The target was a bacterial luciferase domain-containing protein.

Target sequence: MSNPTAPDAGEPVSDIALPVRQGSRPRTTPTNPHSQLDQMPTPLLSQELAKRIAQLPGIRLGLSGRAPPGTIGFYLKEQDAHGPEEAFLLGLEFAHLHPSPDGSLHLPLPEPLRSKAIASGWAEKHPLAGHPTVSRDIVMVYAPREPAEIEVVVTLVSASWRYARGN

Starting minibinder sequence: VESIEDLLEEFVRLLDEMERAEERYPDDDEDFLRAFARIQREIYRVFEKIRRRFEDSPGFSDRERERFEALHEQKYRLTRRFL

In silico complex, binder last:
């Protein structure tokens, strides 16, 4: 299997391998606000995750435009945003990280990775996915419980980042 | 170049427009969804201009910062069941 964290060329989405997430799926709300309700990260773990995501080339961090205040939005620069409209949450915000204690993310994923992430236990569809106001590609990626899980979450965020870039 | 005061006033006006649209239409009405999409796009455009200045410039007064934060919270309350 290719290295899921390869920096530049990136593994084709169809070839990304995900481990099976151990344990039961986290509890989440059935509609908006869509929140993770258990198996939540420590604040330090969320901070480390955000730091890792910020290292992706061309990303700007800012206040999210569509999530509860305090949510970190991850933005592309306009010049880099070549993906389809479905690859974004709103405008140039392609992903966001909910504040503590939640620590989950919303982001669009392309197929087949979206189905793999859900089947492997790392994600679930946004409850309004396919509604006129919410891209059908948007999932919640569950918060990491430990440092090793950050690697899986970053793999998924990196794929979303590539999708938003048009790669 | 728009002033921060002009942007904040435009933000207020757009949020008022969204609130009126939500009061006028049922949630699943086609006319409402069209209005929501249009108004939300304009709200996002203004939010983005303010956010960039807020993050790129240390020059916001405490009053301007508090006002933006309140409008951001209002924006969330008005849009959260659709976004």

All structures and binding outcomes described here were predicted computationally rather than measured.

## Position 56

The first mutant swapped D to W at position 56, in helix 2 of the binder, where the aspartate had only grazed target R60. Binding was predicted to be severely compromised relative to the starting design, which remained the reference, the best design so far. W56 lay against R60, but this added contact did not explain the loss.

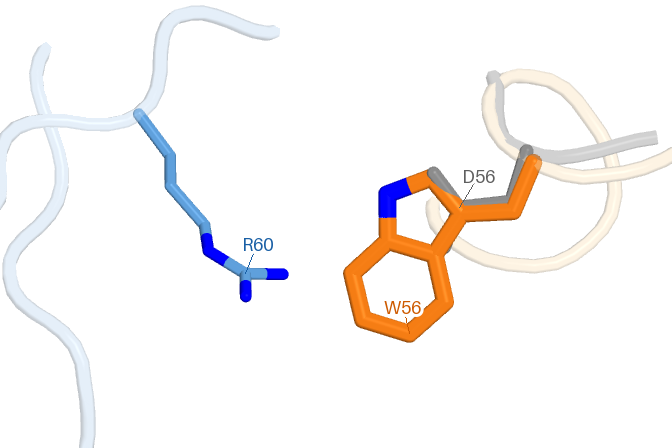
D to W at position 56 beside target R60, with the old side chain in gray, the new one in orange and the target in blue. Dashes in these pictures mark polar contacts in a single prediction; the discussion ignores those that don't recur across predictions.

## Positions 82 and 83

This mutant combined F to M at position 82, at the end of helix 3, with L to R at position 83, the binder's terminal residue. F82 had formed a backbone hydrogen bond to target T133, and L83 had rested on target R66. Against the reference, predicted binding was far weaker, and neither swap was kept. The mutant could not be placed reliably on the target, and the effects of the two swaps could not be separated.

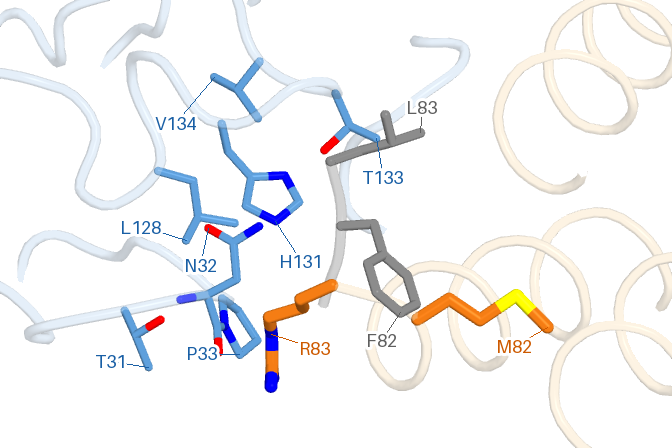
F to M at position 82 and L to R at position 83, overlaid on the reference pose near target N32, P33, L128 and T133.

## Position 76

In helix 3, the swap of Y to W at position 76 replaced a tyrosine that lay against target A67, P68 and P69. The mutant was predicted to bind more tightly and became the reference. W76 kept those contacts and also reached target P33 and R66. Elsewhere, binder Q40 met target L90, and binder L83 gained a backbone hydrogen bond to target H126. Aromatic rings stack well on prolines, and the larger indole probably bridged the two proline-bearing loops better than tyrosine had.

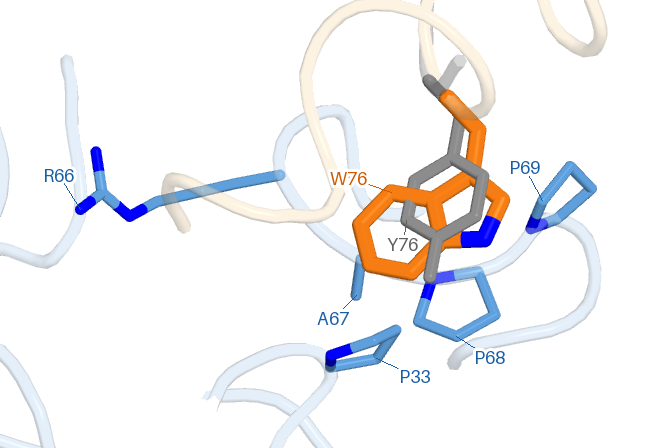
Y to W at position 76, with target P33, R66, A67, P68 and P69.

## Position 80

The swap of R to S at position 80 shortened a helix 3 side chain that had touched target P33. It did essentially nothing to predicted binding and was not retained. S80 made a backbone hydrogen bond to target N32 in place of the P33 contact, and binder R51 no longer lay near the like charge of target R60. Either the arginine contributed little or these changes offset its loss.

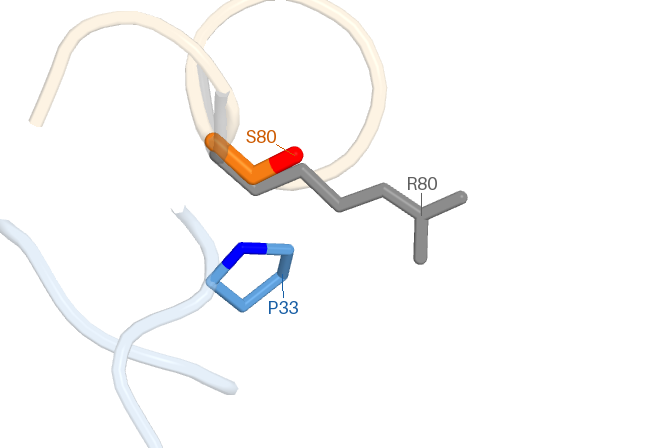
R to S at position 80, with target P33.

## Positions 51 and 83

Here R to L at position 51, in helix 2, accompanied L to G at position 83. R51 had contacted target G62, L63 and Y75, hydrogen bonding to Y75 and lying near the positive R60. L83 had touched target R66 and made a backbone hydrogen bond to H126. The pair did not appreciably alter the predicted association, and the reference stood.

L51 retained only the packing against target L63 and Y75, G83 made a backbone hydrogen bond to R66, and binder E48 reached target L92. Relief of charge repulsion may have balanced the lost contacts, although neither swap was tested alone.

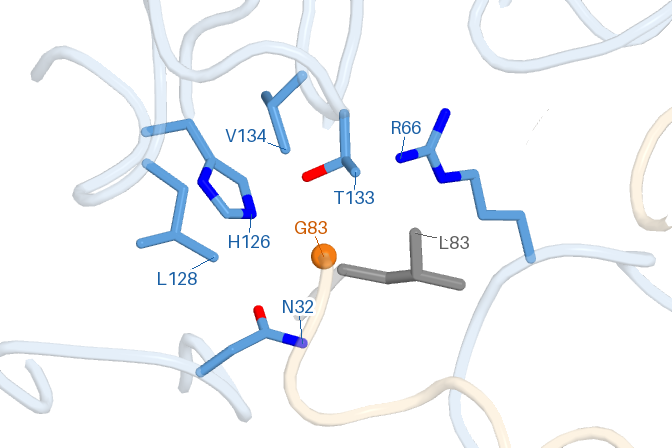
L to G at position 83, with target N32, R66, H126, L128, T133 and V134.

## Position 73

The swap of E to Y at position 73 replaced a helix 3 glutamate that rested against target P69. The computed result was a regression from the reference, and the swap was dropped. Y73 scarcely reached P69, and binder L83 lost its backbone hydrogen bond to target H126. A nearby proline was apparently not enough to favor an aromatic ring, perhaps because the geometry here did not allow stacking.

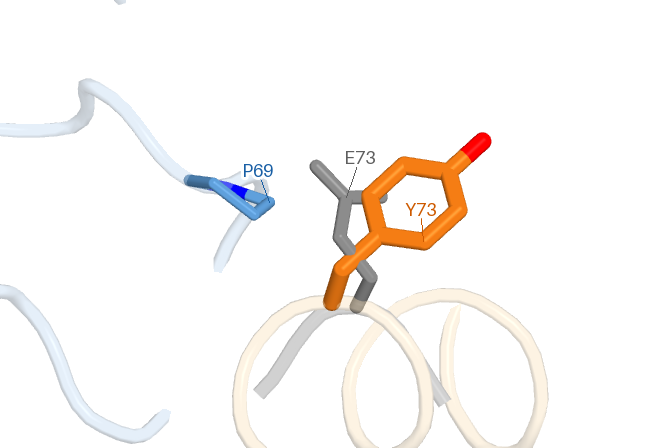
E to Y at position 73, with target P69.

## Position 68

This mutant carried F to N at position 68, in helix 3, where the phenylalanine had made only glancing contact with target L63. The swap was expected to compromise binding severely and was discarded. No dependable bound arrangement emerged. So slight a contact could hardly explain the loss, which suggested that F68 supported the packing of the binder's own helices.

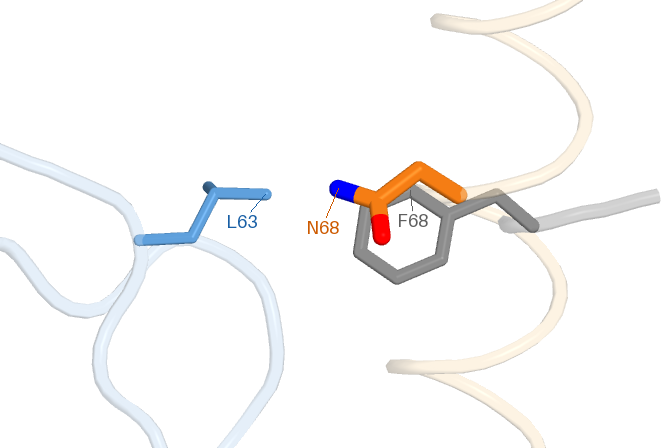
F to N at position 68, with target L63.

## Position 33

In helix 2, L to H at position 33 replaced a leucine that sat against target P132. Compared with the reference, modelled binding was far weaker, so leucine stayed. H33 touched target H131 and P132 and hydrogen bonded to H131, but binder Q40 lost target L90 and binder F47 lost target L63. The polar ring may have gained its local bond at the cost of seating the rest of the helix less well.

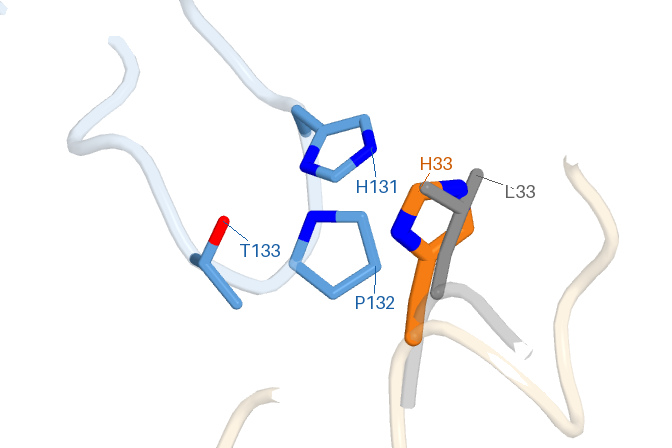
L to H at position 33, with target H131, P132 and T133.

## Position 36

One turn along helix 2, F to I at position 36 removed a ring that had leaned on target T133. The mutant was predicted to bind less tightly than the reference and was set aside. I36 still touched T133, and binder A37 reached target P132. However, binder H72 lost target P69, and the backbone hydrogen bond of binder L83 moved from target H126 to N32. The smaller, branched side chain probably changed how the binder settled against these loops.

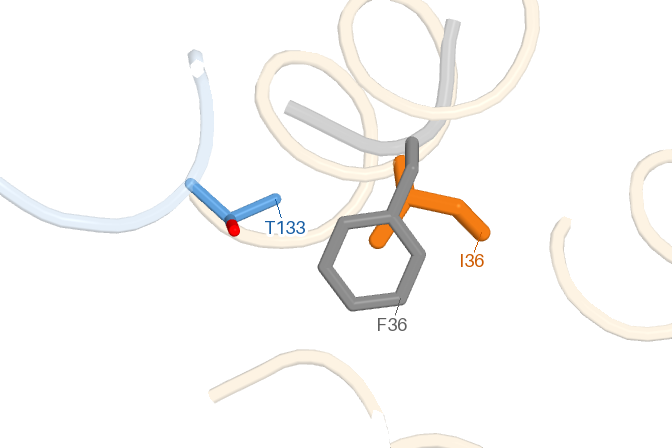
F to I at position 36, with target T133.

## Position 44

The next swap was Y to R at position 44, in helix 2. The tyrosine had nestled against target G65, L90 and G91 and hydrogen bonded to Y75 and E93. Its replacement greatly reduced predicted binding, leaving the reference unchanged. The mutant had no well-defined position on the target. Although arginine could in principle pair with E93, it probably could not replace a ring that both packed on the loops and positioned a hydroxyl group.

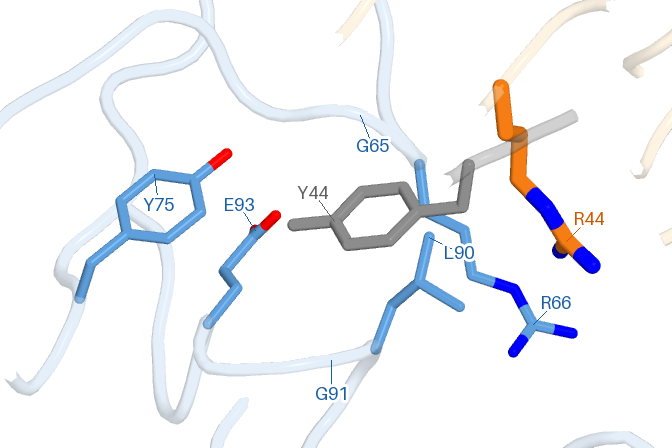
Y to R at position 44, with target G65, R66, Y75, L90, G91 and E93.

## Positions 76 and 81

This mutant paired W to R at position 76 with R to Y at position 81, both in helix 3. W76 had covered target P33 and R66 through P69, while R81 had made a backbone hydrogen bond to target N32. Relative to the reference, the pair greatly weakened the predicted association and was rejected.

The binder shifted, with R76 touching only target P68, while Y81 lay on target R66 and made backbone-mediated hydrogen bonds to G65 and R66. Binder F68, T79 and F82 found new contacts, but binder R51 lost target L63 and binder H72 lost its bond to the backbone of target S64. Loss of the indole was a plausible cause, though it could not be separated from the second swap.

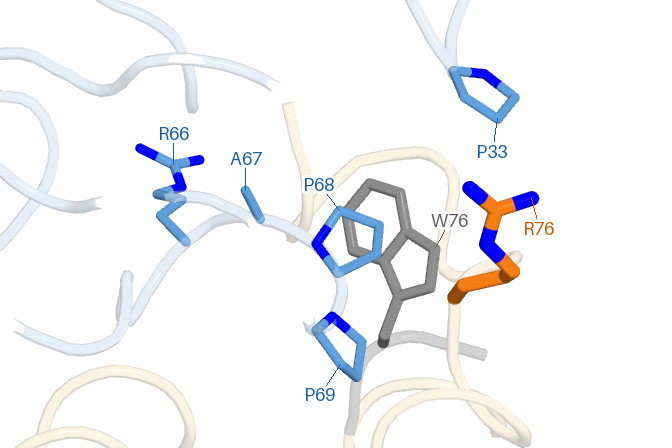
W to R at position 76, with target P33, R66, A67, P68 and P69.

## Positions 51 and 80

The swap of R to M at position 51 was made together with R to K at position 80. R51 had lain against target G62, L63 and Y75, bonded to Y75 and close to R60, and R80 had touched target P33. The prediction was an improvement, and this mutant became the reference.

M51 kept the packing without the hydrogen bond, and K80 still touched P33. Binder E55 gained a salt bridge to target R60, while binder R52 settled against R60 and hydrogen bonded to the backbone of target L61. Methionine may have removed a repulsive charge while preserving the G62 contact that leucine had lacked. Neither swap was isolated, however, so the gain belonged to the pair.

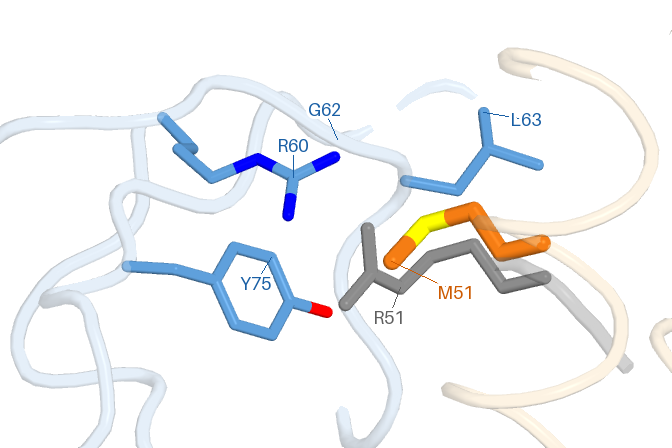
R to M at position 51, with target R60, G62, L63 and Y75.

## Position 82

The swap of F to S at position 82 altered a residue that both lay against target T133 and made a backbone hydrogen bond to it. Binding was predicted to be heavily compromised, and the reference was retained. No reliable complex was obtained. Since serine can form the same backbone bond, the ring probably held this end of the binder in place, a reading consistent with the earlier mutant carrying methionine here.

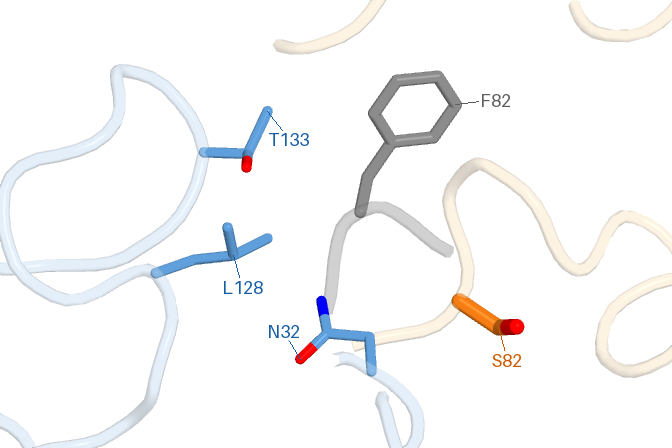
F to S at position 82, overlaid on the reference pose with target N32, L128 and T133.

## Position 52

In helix 2, R to D at position 52 reversed a charge beside target R60. The arginine had lain against R60 despite their like charges and had hydrogen bonded to the backbone of target L61. Set against the reference, predicted binding was weaker, and the swap was not kept. D52 formed a salt bridge with R60, and binder E48 bonded to the backbone of target L92. These gains apparently did not repay the packing and backbone bond afforded by the longer arginine.

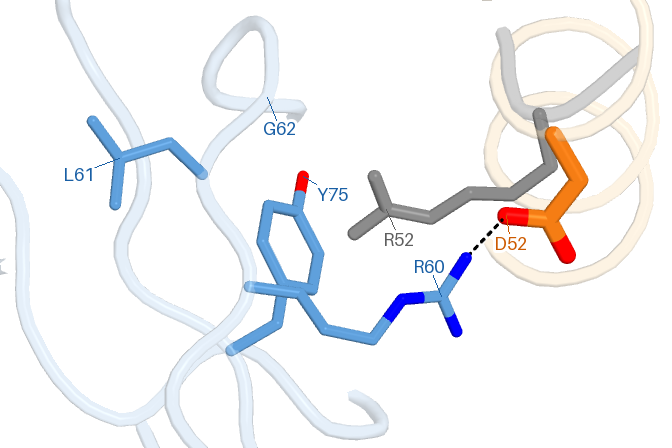
R to D at position 52, with target R60, L61, G62 and Y75.

## Position 76 revisited

The swap of W to M at position 76 replaced the indole spanning target P33 and R66 through P69. This mutant was predicted to bind far less tightly than the reference and was discarded. Its placement on the target was uncertain. Hydrophobicity alone seemed insufficient, and the variants at this position together pointed to a need for a broad, rigid aromatic face.

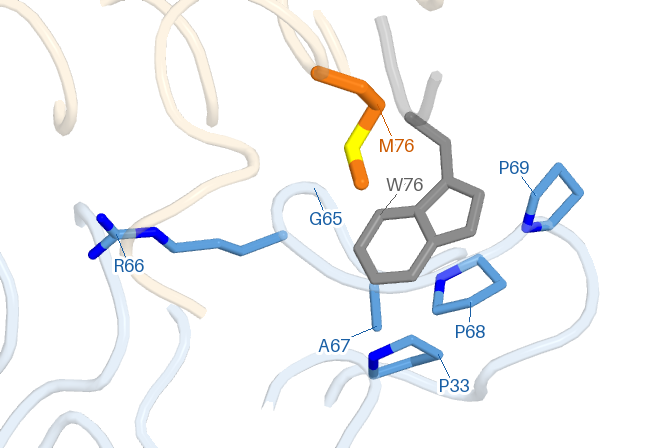
W to M at position 76, with target P33 and G65 through P69.

## Position 68 revisited

The swap of F to I at position 68 put a branched aliphatic side chain where the ring had brushed target L63. Its effect was to reduce predicted binding sharply, and the reference stood. I68 made no persistent target contact, and binder M51 lost its packing against target G62, L63 and Y75. Taken with the asparagine mutant, this suggested that the bulk and shape of F68 braced the neighboring interface.

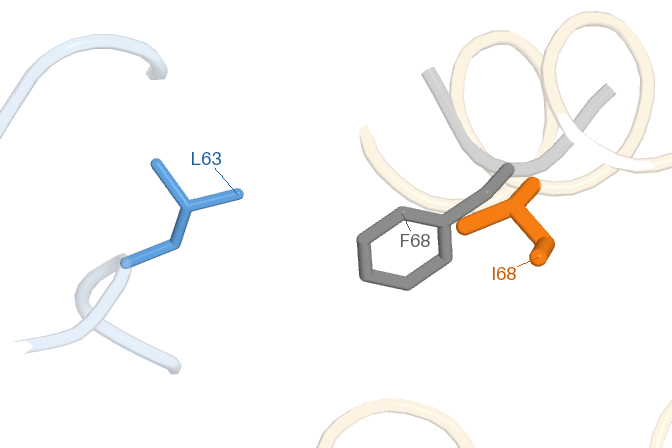
F to I at position 68, with target L63.

## What the predictions favored

The best design carried Y to W at position 76, R to M at position 51 and R to K at position 80. It was predicted to bind far better than the starting design, and its interface was modelled with confidence.

Final sequence: VESIEDLLEEFVRLLDEMERAEERYPDDDEDFLRAFARIQREIYRVFEKIMRRFEDSPGFSDRERERFEALHEQKWRLTKRFL

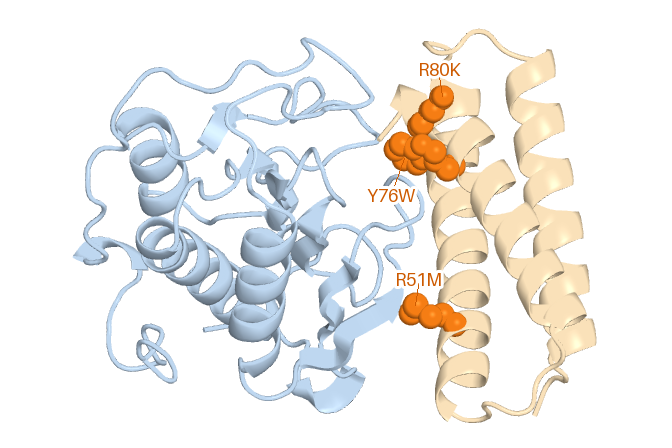
The final complex, with the target in pale blue, the binder in pale orange and the side chains that differ from the start as orange spheres.

The predictions favored a binder that laid aromatic side chains from helices 2 and 3 across a site made mostly of loops. Tryptophan was preferred at position 76, between target P33 and R66 through P69. Tyrosine suited position 44, where it packed near target L90 and bonded to Y75 and E93. Around target P132 and T133, the preferred binder residues were leucine at 33 and phenylalanine at 36 and 82. Phenylalanine was also favored at 68, despite little direct contact.

Near target R60, the favored arrangement combined an uncharged methionine at 51, an arginine at 52 long enough to reach the target backbone, and a glutamate at 55 to form the salt bridge. Position 80 appeared tolerant. The predictions argued against replacing the key aromatics with aliphatic, small polar or charged residues, and against adding bulky rings at 56 or 73. They also disfavored trading established packing for a new hydrogen bond or salt bridge, as at positions 33 and 52.